Mutating a nanobody against a bacterial RidA family protein

The starting design was a 121-residue nanobody (VHH) set against a bacterial protein of the RidA family. All structures and binding effects described here were computed, and none was measured. Residues are numbered sequentially along each chain, not by an antibody convention.

Target: MRREKVSSPSPWEHQYAYCRARRVGPMVFVAGTVAVDESGQVVGAGDVAEQARFIFRKIAAALRQCDAELADVVRTRMYLRDISQLDAVGAVHAEVFRDIVPVATGVEVSGLAGEGVDIEIEVDAVVSADPVFG

Starting nanobody: QVQLVESGGGLVQAGGSLRLSCAASGFTFSKAAMAWYRQAPGKEREWVAAINGATGIARYADSVKGRFTISRDNAKNTVYLQMNSLKPEDTAVYYCNVGLRPLFDSGGVYWGQGTQVTVSA

The nanobody's framework, CDR1 and CDR2 cradled the target's P9 to Q15 stretch, which runs from a loop into a helix. In CDR3, the backbone hydrogen-bonded to target W12 and Y18, L103 rested against target V36 and A113, and D105 formed a salt bridge with target K58. Each candidate was made from the baseline, the best design up to that point, and compared with it. Below, residues belong to the nanobody unless marked as the target's.

1. K31T left predicted binding essentially unchanged. This CDR1 position only grazed target W12, whether it held lysine or threonine, so the lost charge and length probably had little to act on. The mutation was not kept.

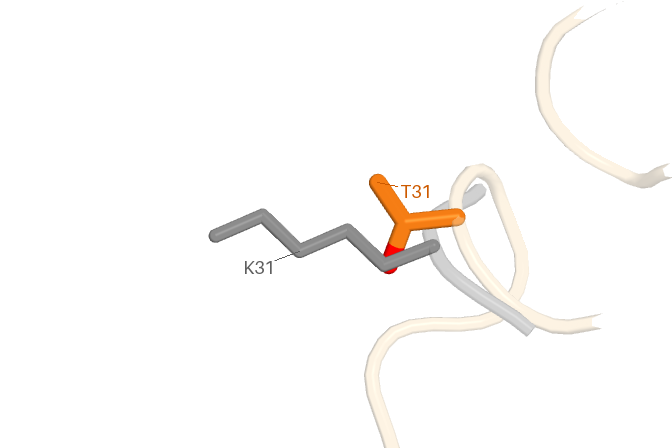
K31T, with the old side chain in gray and the new one in orange; target residues, blue in these close-ups, are too distant to appear here. In every panel, a dashed line is a polar contact in that particular model; some don't hold up in repeat predictions, and the text doesn't count them.

2. A32G/L103R/V109I ranked level with the baseline and was set aside. Position 32 stayed marginal to target W12. R103 kept the backbone hydrogen bond to target Y18 and the contact with target V36 but lost target A113. Arginine's long aliphatic stem may partly substitute for leucine. I109 touched target S10 but no longer target P9, while D105 fitted more closely against target K58.

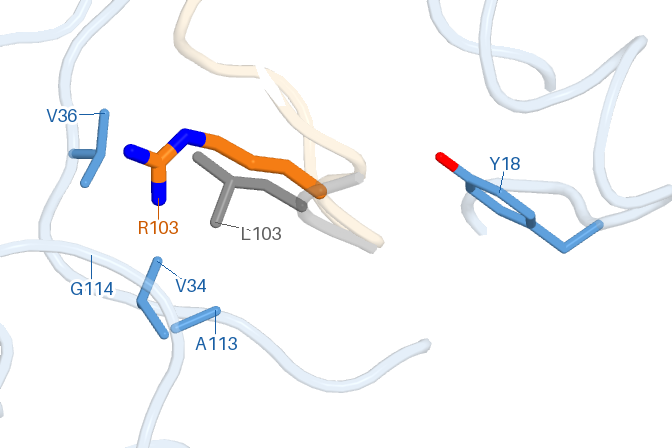
L103R with target Y18, V34, V36, A113 and G114.

3. R59N/L103Y was expected to enhance affinity and became the baseline. In CDR2, N59 preserved the contact with target H14 and added a hydrogen bond to target Q15. Y103 retained leucine's interactions and also reached target V34 and G114. A broad aromatic ring plausibly suits this patch of small, mostly nonpolar loop residues, although either mutation could have supplied the gain.

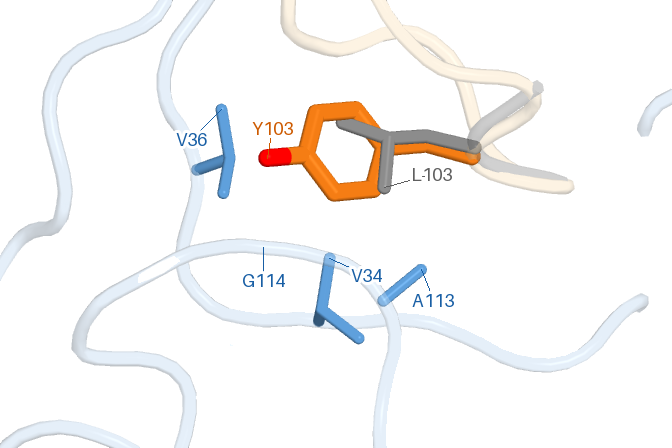
L103Y with target V34, V36, A113 and G114.

4. With G53L/N59R/R101E, computed binding went up, and all three mutations were carried forward. Position 53 had no consistent contact before or after. Restoring R59 gave up the hydrogen bond to target Q15 while still touching target H14. E101, like the arginine before it, bonded to target W12 through its backbone and lay against target G114. These contacts do not explain the improvement, but they suggest that the asparagine's hydrogen bond was dispensable.

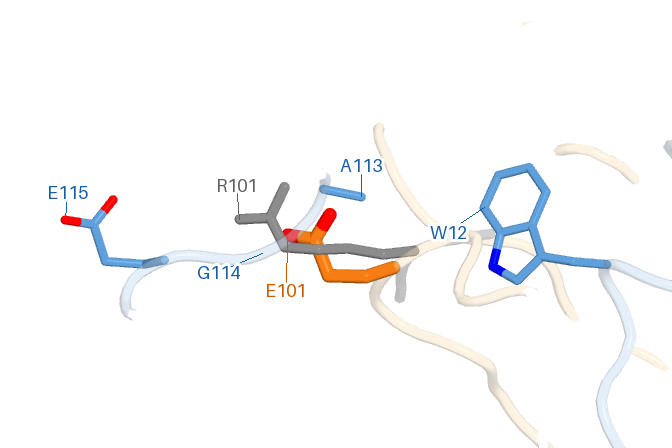
R101E with target W12, A113, G114 and E115.

5. I57N/S106N made no appreciable difference to predicted binding, so the baseline stood. Position 57 bonded to target Q15 through its backbone, which asparagine could do as well as isoleucine. N106, like serine, only skirted target S8, R20 and K58, and now also brushed target P9.

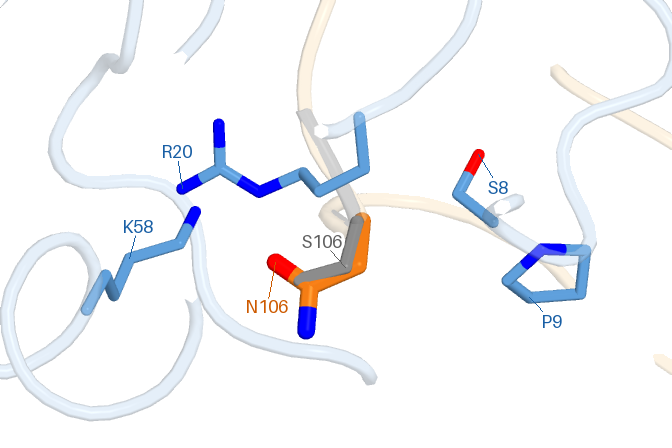
S106N with target S8, P9, R20 and K58.

6. S106K/G108T was about equal to the baseline by the score and was not adopted. K106 gained a salt bridge with target E38. In place of glycine's backbone bond to target D37, T108 hydrogen-bonded to the backbone of target D37 and G40 and lay along target E38 to G40. D105 added a backbone bond to target G32, but A50, E101 and Y110 lost contact with target H14, G114 and S39, respectively. Gains and losses may have cancelled, and new polar pairs often yield little because they replace bonds to water.

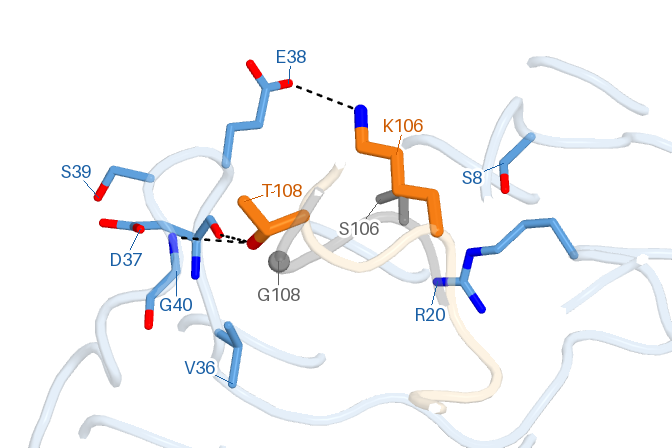
S106K/G108T with target S8, R20 and V36 through G40.

7. G107A ranked far higher and became the baseline. Glycine had only brushed target V36, D37 and K58, whereas alanine's methyl group settled against target V36. Elsewhere, N52 reached target W12, N97 reached target P11, and D105 formed a backbone bond with target G32. The A50 and E101 contacts with target H14 and G114 were lost, as was G108's bond to target D37. As the only mutation, G107A accounted for the gain, probably by filling a small nonpolar gap and perhaps by stiffening CDR3.

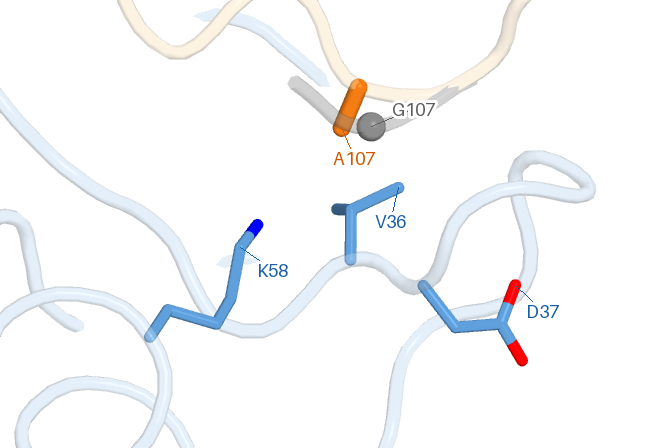
G107A with target V36, D37 and K58.

8. After I51T, computed binding stayed about where it was, and the mutation was dropped. Both side chains remained at the fringe of target Q15, so the added hydroxyl had little apparent role. Y103 lost its contact with target A113 at no evident cost.

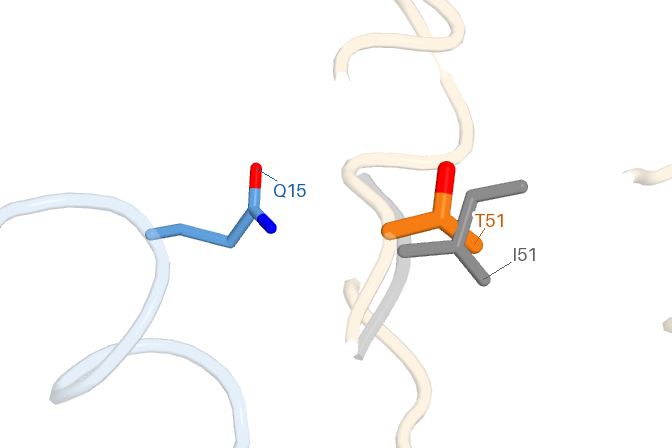
I51T with target Q15.

9. G99S/Y103T sharply reduced predicted binding and was discarded. Glycine had bonded to target W12 through its backbone; serine also bonded to that residue and pressed against it and target P11. T103 kept the backbone bond to target Y18 and touched target W12, but gave up target V34, V36, A113 and G114. Y37 and A50 lost hydrogen bonds to target H14 and Q15, and D105 came near the like-charged target E120. Uncovering the nonpolar patch and crowding position 99 were both plausible causes.

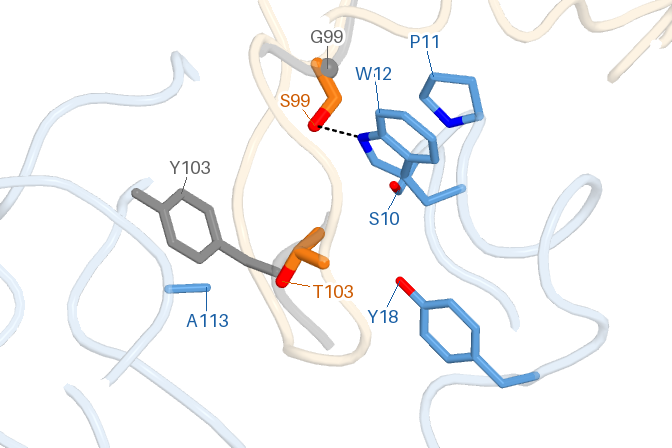
G99S/Y103T, with the old binder laid onto the new pose, beside target S10, P11, W12, Y18 and A113.

10. I57H/G99F ranked far lower and was rejected. The complex could not be modelled reliably, so the fate of the backbone bonds from positions 57 and 99 to target Q15 and W12 was unknown. Position 57 had accepted asparagine, while both candidates that replaced G99 fared badly. This hinted at little room for a side chain at 99, though neither tested it alone.

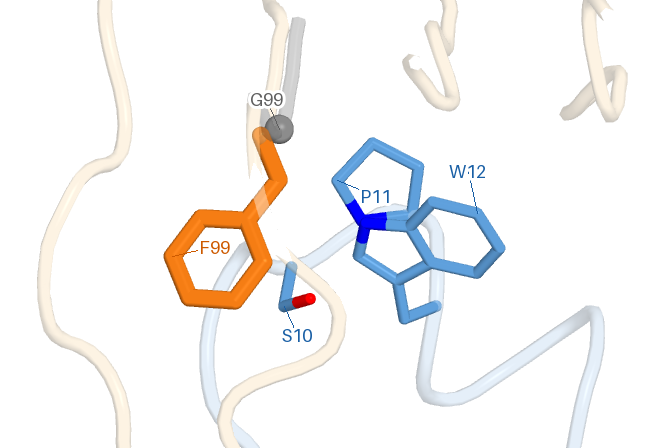
G99F with target S10, P11 and W12.

11. For N52T/V109Y, predicted binding was effectively unchanged, and the baseline was retained. T52 stayed against target W12 and exchanged asparagine's packing with target Q15 for a hydrogen bond. Y109 touched target P9 as well as target S10, and G108 gained a backbone bond to target E38. Possibly offsetting this, A50 and N97 lost their bonds to target Q15 and P9, and Y103 slipped off target A113.

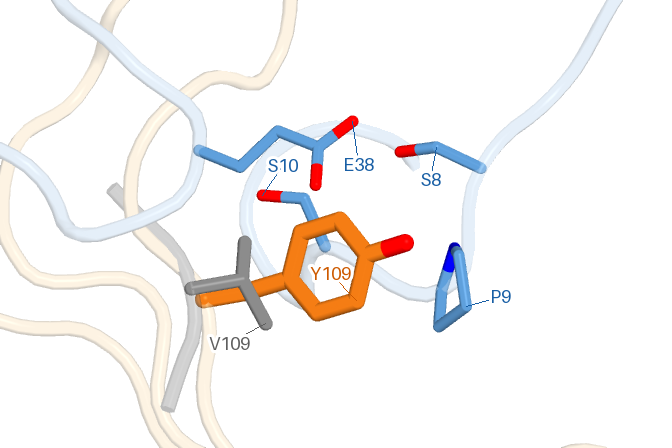
V109Y with target S8, P9, S10 and E38.

12. P102F/Y103S/A107D was inferior by the score and was not kept. F102 added target Y18 to proline's contacts with target W12 and Y16. S103 retained only the backbone bond to target Y18, and D107 traded the contact with target V36 for a salt bridge to target K58. The backbone bond to target W12 shifted from E101 to L100. The new ring contact and ion pair apparently could not make up for stripping both nonpolar groups from target V36, though the three effects were not separable.

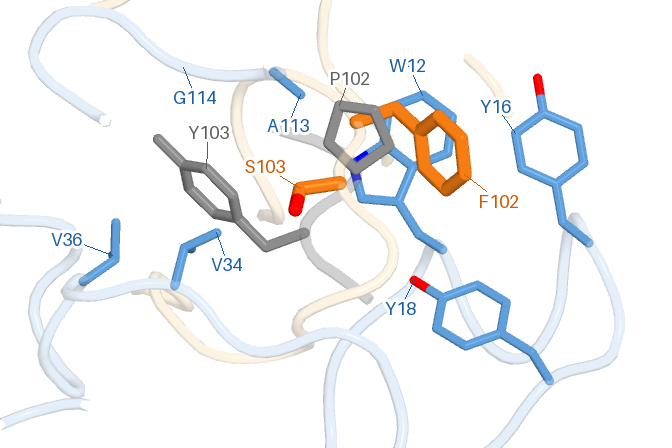
P102F/Y103S with target W12, Y16, Y18, V34, V36, A113 and G114.

13. A35M was expected to reduce affinity, and alanine stayed. Methionine kept the contact with target P11 and extended to target H14, which A50 and R59 now also touched. However, Y37 lost its hydrogen bonds to target P9 and H14, and A50 lost its bond to target Q15. The longer side chain probably nudged this target segment out of its hydrogen-bonding position.

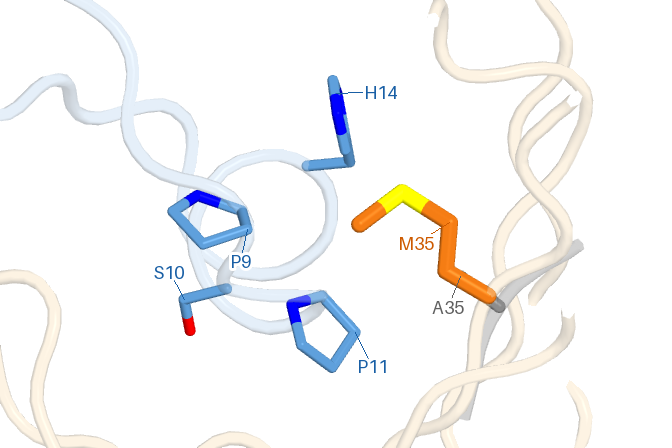
A35M with target P9, S10, P11 and H14.

14. Computed binding went down steeply with R59E/G108S, which was left behind. In this baseline R59 only grazed target H14 and Q15, and E59 did the same. S108 gained a hydrogen bond to the backbone of target G40 and V109 reached target P9, while Y37 lost its bond to target H14. Those small shifts do not explain so large a drop. Since position 108 had tolerated threonine in an earlier baseline, the charge reversal at 59 was a suspect, but an unconfirmed one.

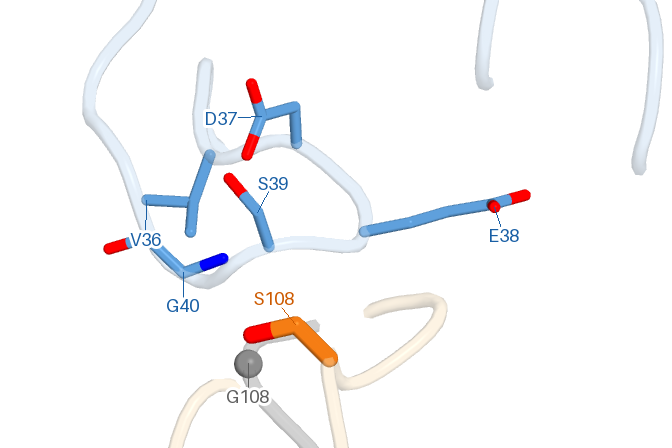
G108S with target V36 through G40.

15. A58L/N97Y was far inferior by the score and was not adopted. Alanine had been marginal to target Q15, and leucine made no lasting contact. N97 had hydrogen-bonded to the backbone of target P9 and touched target P11, whereas Y97 merely leaned on target P9. Bonds from A50, D105 and S106 to target Q15, G32 and E13 also disappeared. A bulky ring at the base of CDR3 may have disturbed the fit more widely, though A58L could have contributed.

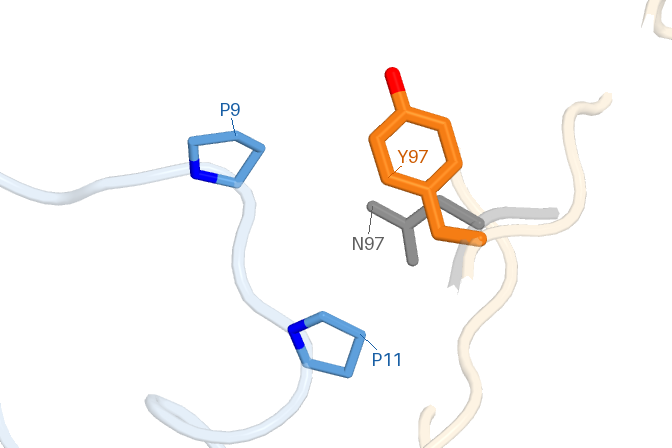
N97Y with target P9 and P11.

The best design overall was candidate 7, carrying G53L/R101E/L103Y/G107A relative to the start. It ranked far higher than the starting design, and its interface was predicted with confidence.

Final nanobody: QVQLVESGGGLVQAGGSLRLSCAASGFTFSKAAMAWYRQAPGKEREWVAAINLATGIARYADSVKGRFTISRDNAKNTVYLQMNSLKPEDTAVYYCNVGLEPYFDSAGVYWGQGTQVTVSA

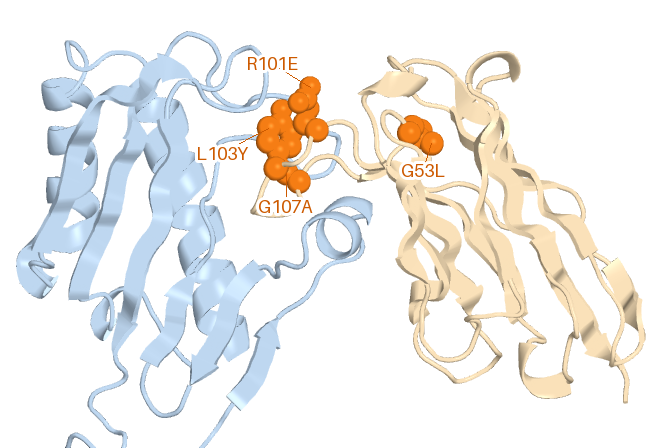
The final complex, with the target in pale blue, the nanobody in pale orange and the side chains that differ from the start as orange spheres.

The predictions favored a close fit around the target's P9 to Q15 stretch, with small residues at A35 and G99, a compact hydrogen-bonding side chain at N97, and Y37 bonded to target P9 and H14. On the target's nonpolar V34/V36/A113/G114 patch, they favored a large side chain at 103, with tyrosine covering the most, and a methyl group at 107, the clearest single gain. D105 spanned target R20, G32 to V34 and K58, and W47, F104 and W111 supplied aromatic packing, but none of these four was varied.

The predictions argued against bulk at 35 and, less certainly because other mutations came along, against bulk at 97, any side chain at 99, short polar residues at 103, aspartate at 107 and the R59E/G108S pair. Changes at the fringe, such as 31 and 51, made little difference, and extra hydrogen bonds or salt bridges brought no predicted benefit in several candidates that lost existing contacts to gain them.